The target is the MJ1316 RNA cyclic group end recognition domain-containing protein from Euryarchaeota: MRTSHRLLLRFYHDPGYDFSRIEVEYADRGAPGDRSTVHGDRVVALDAQYLEVDAGTHVACIPYHRVRRILYDGEIVWERDWP

The starting binder is a nanobody: EVQLVESGGGVVQPGGSLRLSCAASGFTLSDNRMYWYRQAAGIERELIASIRSDGSTYYVKSVKGRFTISRDNSENTMYLQMNSLRAEDTGLYYCAKIELDSDYYDSWEVPYTMYWGQGTLVTVSS

The site consists mostly of target strands and loops, where Val44, Tyr50, Val59 and Cys61 offer packing surfaces among the acidic Asp28, Asp47, Glu52 and Asp54. Numbering runs sequentially along each chain and follows no antibody scheme. All structures and binding effects here are computed, not measured.

Each step alters the parent sequence, meaning the best design so far, and only improvements are carried forward.

## Step 1: L100V

Leu100 in the binder's CDR3 loop rests against target Tyr50. What happens when L100V shortens it?

The substitution is predicted to be neutral. Valine still reaches target Tyr50, so leucine's extra carbon seems dispensable.

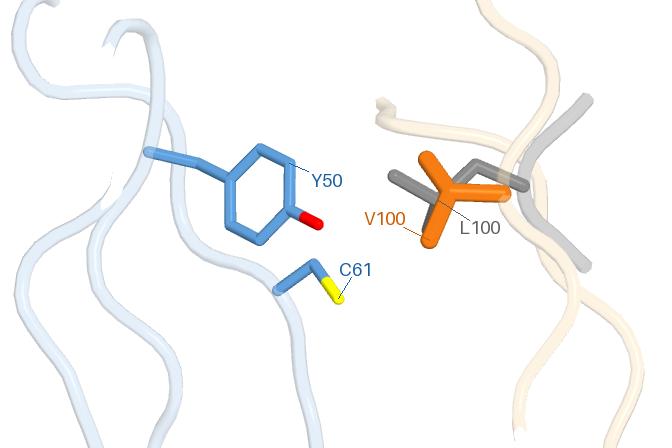
L100V beside target Tyr50 and Cys61, with the old side chain gray, the new one orange and target residues blue. Dashes in these pictures mark polar contacts in a single prediction; some don't hold up in repeat predictions, and the text doesn't count them.

## Step 2: Y35W/E109R

CDR1 Tyr35 hydrogen-bonds to target Glu52, while CDR3 Glu109 touches target Ile62. How does Y35W/E109R fare?

Predicted binding is far weaker, and no reliable complex emerges. Tryptophan is bulkier and lacks tyrosine's hydroxyl, which may matter, but this pair alone cannot show which substitution is responsible.

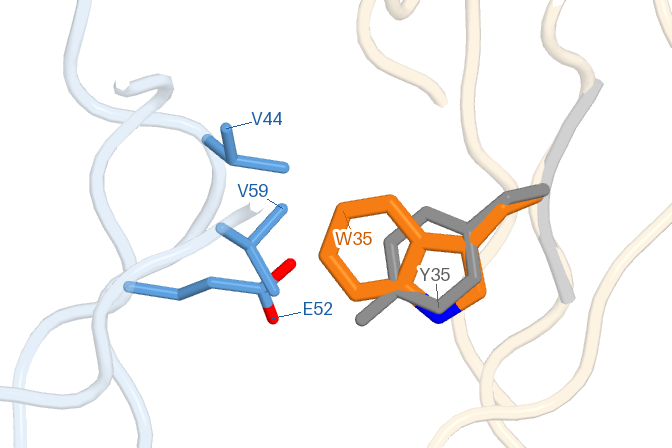
Y35W overlaid on the parent's pose, with target Val44, Glu52 and Val59.

## Step 3: W108D

CDR3 Trp108 lies against target Ala27, Asp28 and Arg29. What follows when W108D swaps its rings for a small acid?

The change is predicted to be tolerated, without any gain. Aspartate keeps those neighbors and forms salt bridges with target Arg29 and Arg66, which may compensate for the lost aromatic surface.

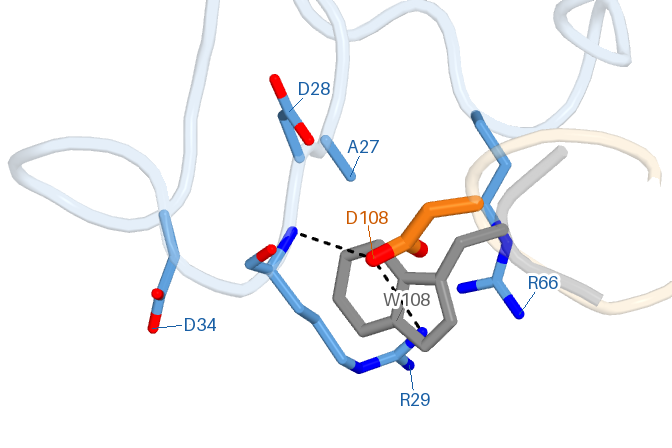
W108D with target Ala27, Asp28, Arg29 and Arg66.

## Step 4: I98W

CDR3 Ile98 only grazes target Val59 and Cys61. What does the added bulk of I98W do?

This variant is expected to be a much weaker binder. It cannot be placed confidently on the target, perhaps because the space is too narrow for tryptophan.

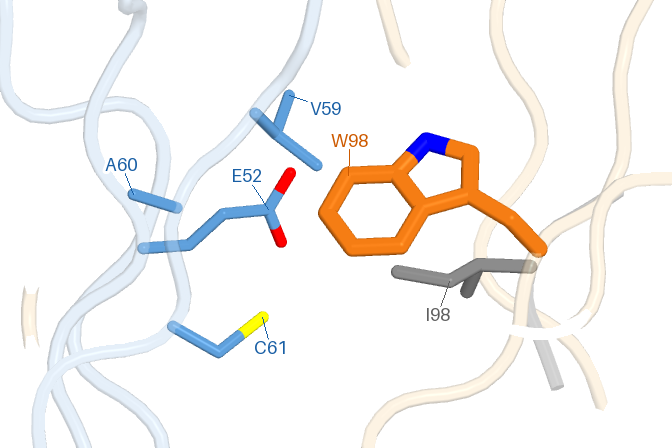
I98W overlaid on the parent's pose, with target Glu52, Val59 and Cys61.

## Step 5: R52Y

CDR2 Arg52 touches target Ala45 and forms a salt bridge with target Asp47. How does an aromatic replacement, R52Y, compare?

It is predicted to be severely damaging, leaving the binding mode uncertain. Either the lost charge or a poorly fitting rigid ring could be the cause.

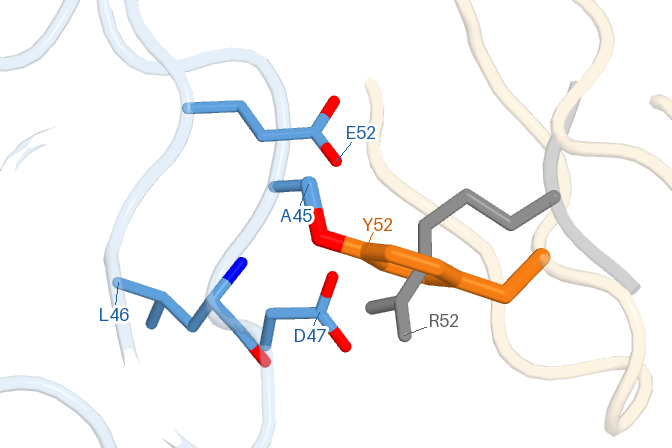
R52Y with target Ala45, Leu46, Asp47 and Glu52.

## Step 6: R52N/L100V

Binder Arg52 still pairs with target Asp47, and binder Leu100 meets target Tyr50. What if R52N/L100V shrinks both?

The design is predicted to bind far more tightly and becomes the parent sequence. In the binder, Asn52 makes no lasting contact, Val100 stays on target Tyr50, and Tyr58 trades a hydrogen bond to the target's Asp41 backbone for one to Asp54.

Since L100V alone appears neutral, R52N probably drives the gain, though the two may cooperate. The salt bridge seems dispensable, and a small residue may let CDR2 settle in a way that arginine and tyrosine do not.

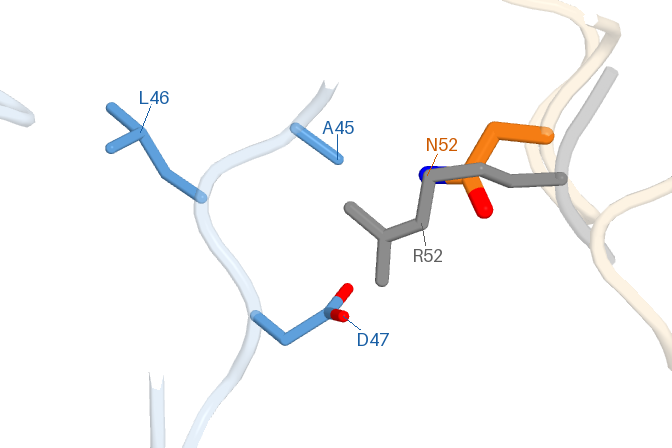
R52N with target Ala45, Leu46 and Asp47.

## Step 7: R33M/S50W

CDR1 Arg33 forms salt bridges with target Asp47 and Glu52, and CDR2 Ser50 brushes target Val44. What comes of R33M/S50W?

The pair is predicted to be strongly deleterious and yields no dependable complex. Methionine cannot make salt bridges and tryptophan may crowd the interface, but their effects cannot be separated.

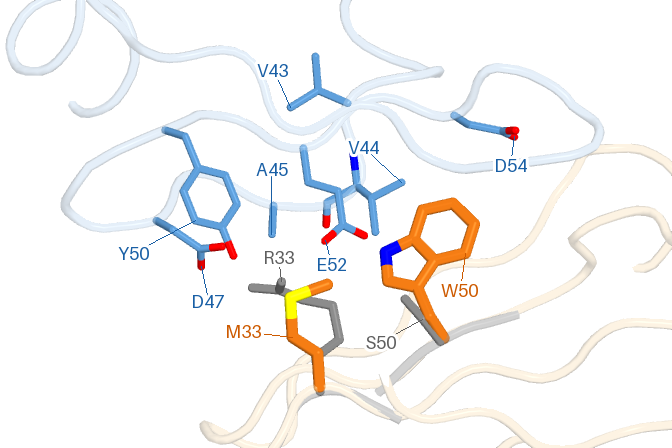
R33M/S50W overlaid on the parent's pose, with target Val44, Asp47, Tyr50 and Glu52.

## Step 8: V110M

CDR3 Val110 sits against target Tyr50, Cys61 and Pro63, sharing a backbone hydrogen bond with that cysteine. How does a longer side chain, V110M, perform?

Predicted binding is stronger, so the substitution is kept. Methionine preserves the backbone bond and now reaches target Gln49 alongside Tyr50 and Pro63, while binder Arg33 gains a hydrogen bond to target Tyr50. A flexible nonpolar chain probably covers this patch more fully.

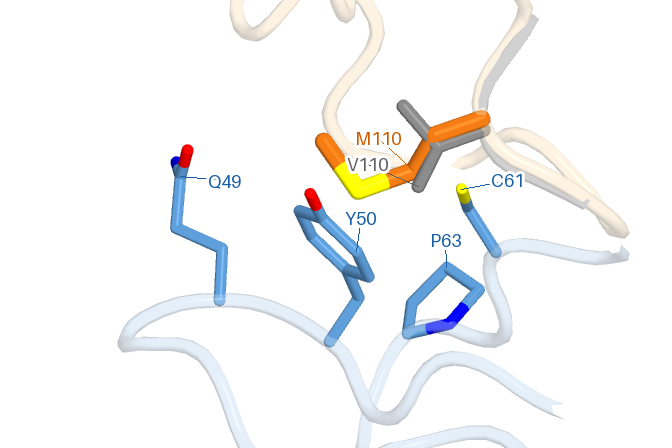
V110M with target Gln49, Tyr50, Cys61 and Pro63.

## Step 9: S53D

CDR2 Ser53 has no consistent contact with the target. Does adding a charge through S53D matter?

The variant is predicted to bind more weakly. Aspartate finds no steady partner either, so the contacts do not explain the loss. Longer-range repulsion from the target's acids is one possibility.

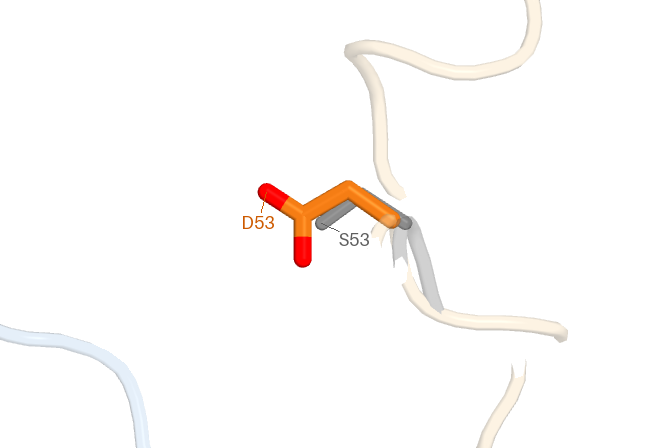
S53D, with no target residue near enough to draw.

## Step 10: Y58V

CDR2 Tyr58 lies across target Arg42, Val43 and Val44 and hydrogen-bonds to target Asp54. What is the effect of Y58V?

A far weaker binder is expected, with no trustworthy placement on the target. Valine probably cannot span this surface, and it has no hydroxyl to offer.

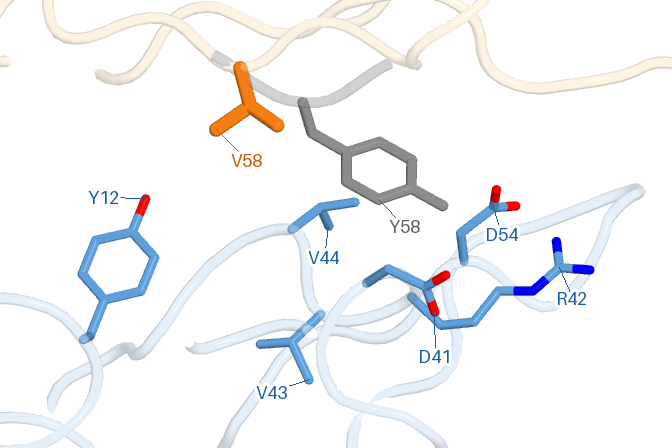
Y58V with target Arg42, Val43, Val44 and Asp54.

## Step 11: Y58R

What if Y58R gives the binder a long, positive side chain in place of the ring touching target Arg42 through Val44 and Asp54?

The substitution is predicted to be deleterious. Arginine only skims target Tyr12, Val43 and Val44 and forms no salt bridge with Asp54, suggesting that length and charge cannot replace the ring's fit.

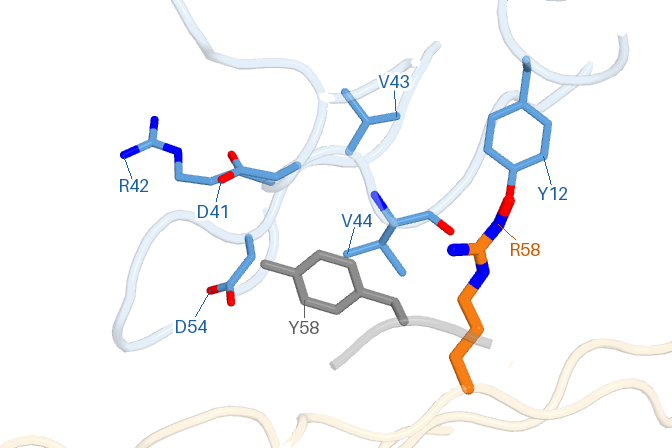
Y58R with target Tyr12, Val43, Val44 and Asp54.

## Step 12: S102D

CDR3 Ser102 makes only glancing contact with target Gln49. How does S102D turn out?

Predicted binding is much weaker, and the complex cannot be modelled with confidence. So faint a contact does not explain this, although a new charge might disturb the loop or repel the acidic site.

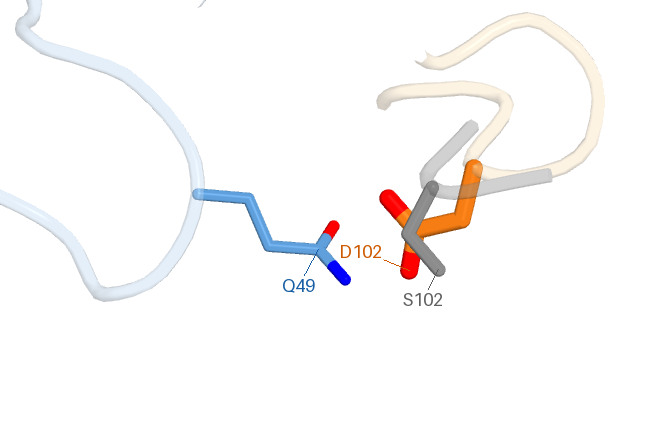
S102D beside target Gln49.

## Step 13: Y58S

Binder Tyr58 presents its ring to target Arg42 through Val44 and a hydrogen bond to target Asp54. What happens when Y58S keeps a hydroxyl but removes the ring?

This design is predicted to bind more weakly. Serine holds no steady contact, presumably because it is too short. All the replacements tried here point to the value of ring and hydroxyl together.

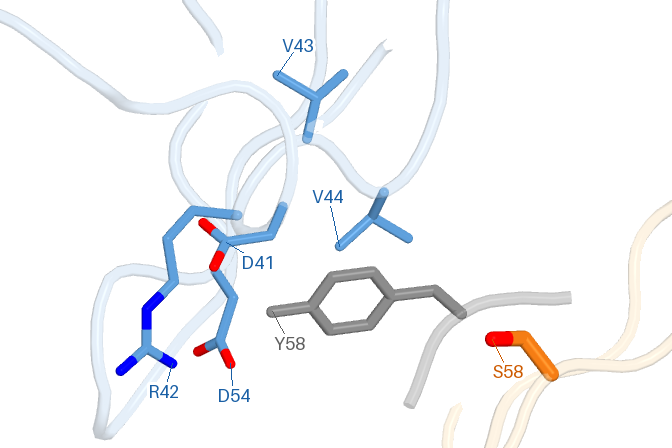
Y58S with target Arg42, Val43, Val44 and Asp54.

## Step 14: Y112I

CDR3 Tyr112 touches target Val59 and Cys61 and hydrogen-bonds to that valine's backbone. Where does Y112I leave the design?

The change is predicted to be damaging. Isoleucine meets both target residues but loses the hydrogen bond, so nonpolar contact alone seems insufficient.

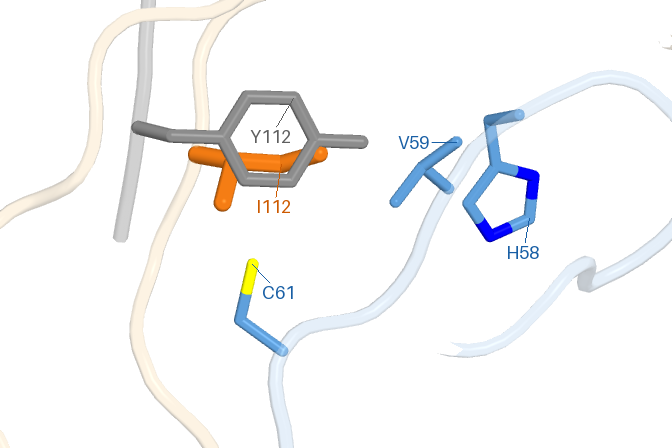
Y112I with target His58, Val59 and Cys61.

## Step 15: E109R

CDR3 Glu109 rests on target Ile62, close to target Asp28. What does the charge reversal E109R do by itself?

It is predicted to be beneficial and joins the parent sequence. Arginine forms a salt bridge with target Asp28 and contacts target Ala60 and Ile62, probably turning repulsion into attraction. This implicates Y35W in the loss at step 2, although the parent sequence differs there.

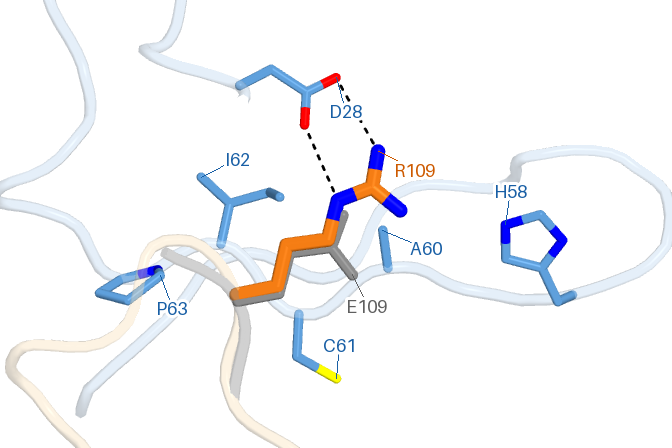
E109R with target Asp28, Ala60 and Ile62.

## Step 16: Y105S/M110G

In CDR3, Tyr105 lightly touches target Pro63 and His65, while Met110 covers target Gln49, Tyr50 and Pro63. What results from trimming both with Y105S/M110G?

The variant is expected to be a far weaker binder, with no convincing bound arrangement. Glycine removes side-chain packing and may loosen the loop, but losing the tyrosine could also contribute.

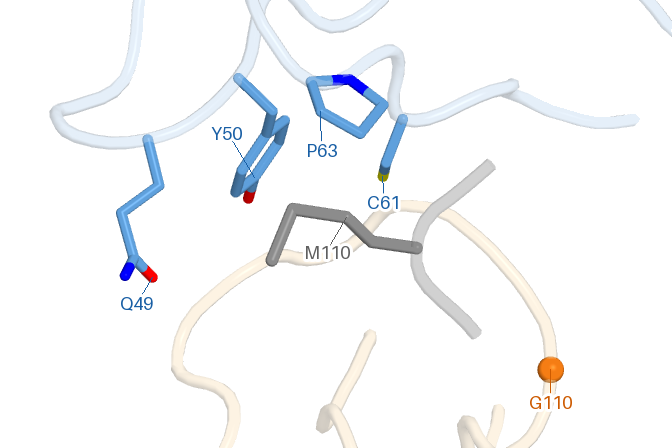
M110G overlaid on the parent's pose, with target Gln49, Tyr50, Cys61 and Pro63.

## Step 17: S107A

CDR3 Ser107 hydrogen-bonds through its backbone to target Arg66. How does S107A compare?

The substitution is predicted to be neutral and is not kept. Alanine makes the same backbone bond, so the hydroxyl appears to add little.

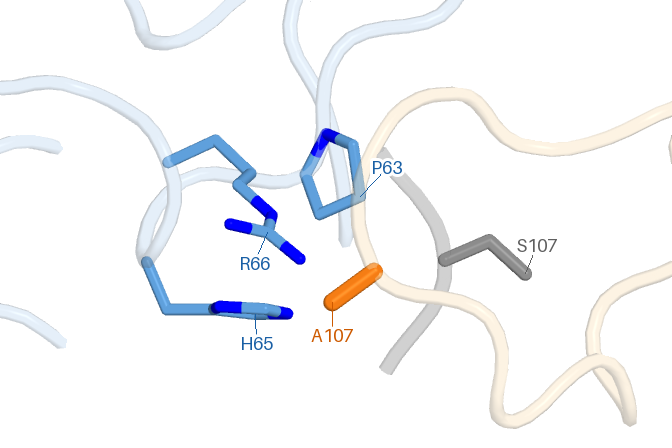
S107A with target Pro63, His65 and Arg66.

## What the target favors

The best design carries R52N/L100V/E109R/V110M and is predicted to bind far more tightly than the start, with a confidently modelled interface: EVQLVESGGGVVQPGGSLRLSCAASGFTLSDNRMYWYRQAAGIERELIASINSDGSTYYVKSVKGRFTISRDNSENTMYLQMNSLRAEDTGLYYCAKIEVDSDYYDSWRMPYTMYWGQGTLVTVSS

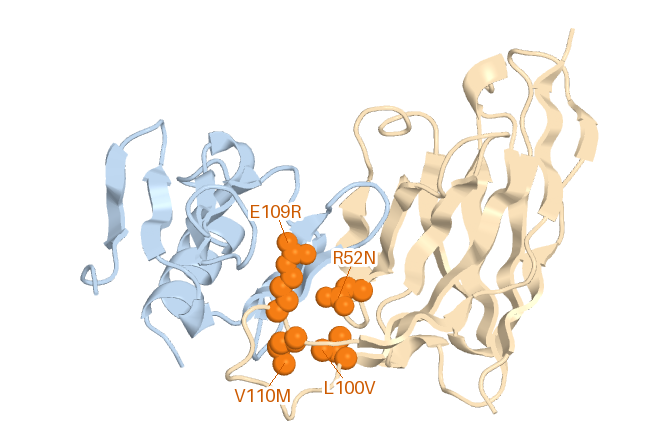
The final complex, with the target pale blue, the binder pale orange and side chains that differ from the start as orange spheres.

The predictions favor a binder that meets the target's acids with positive charges and hydrogen-bond donors: Arg33 for target Asp47 and Glu52, Tyr35 for target Glu52, and Arg109 for target Asp28. Support for the first two is less direct, since they change only in paired substitutions. Tyrosine is preferred at binder positions 58 and 112, where it combines packing with a hydrogen bond, and a long nonpolar methionine at 110 suits the patch around target Tyr50 and Pro63. Binder position 52 appears best kept small, while 100, 107 and 108 tolerate the replacements tried.

The same predictions argue against bulky rings at binder positions 52 and 98, and probably tryptophan at 35. They also disfavor aspartate at 53 and 102, even though the serines there scarcely meet the target.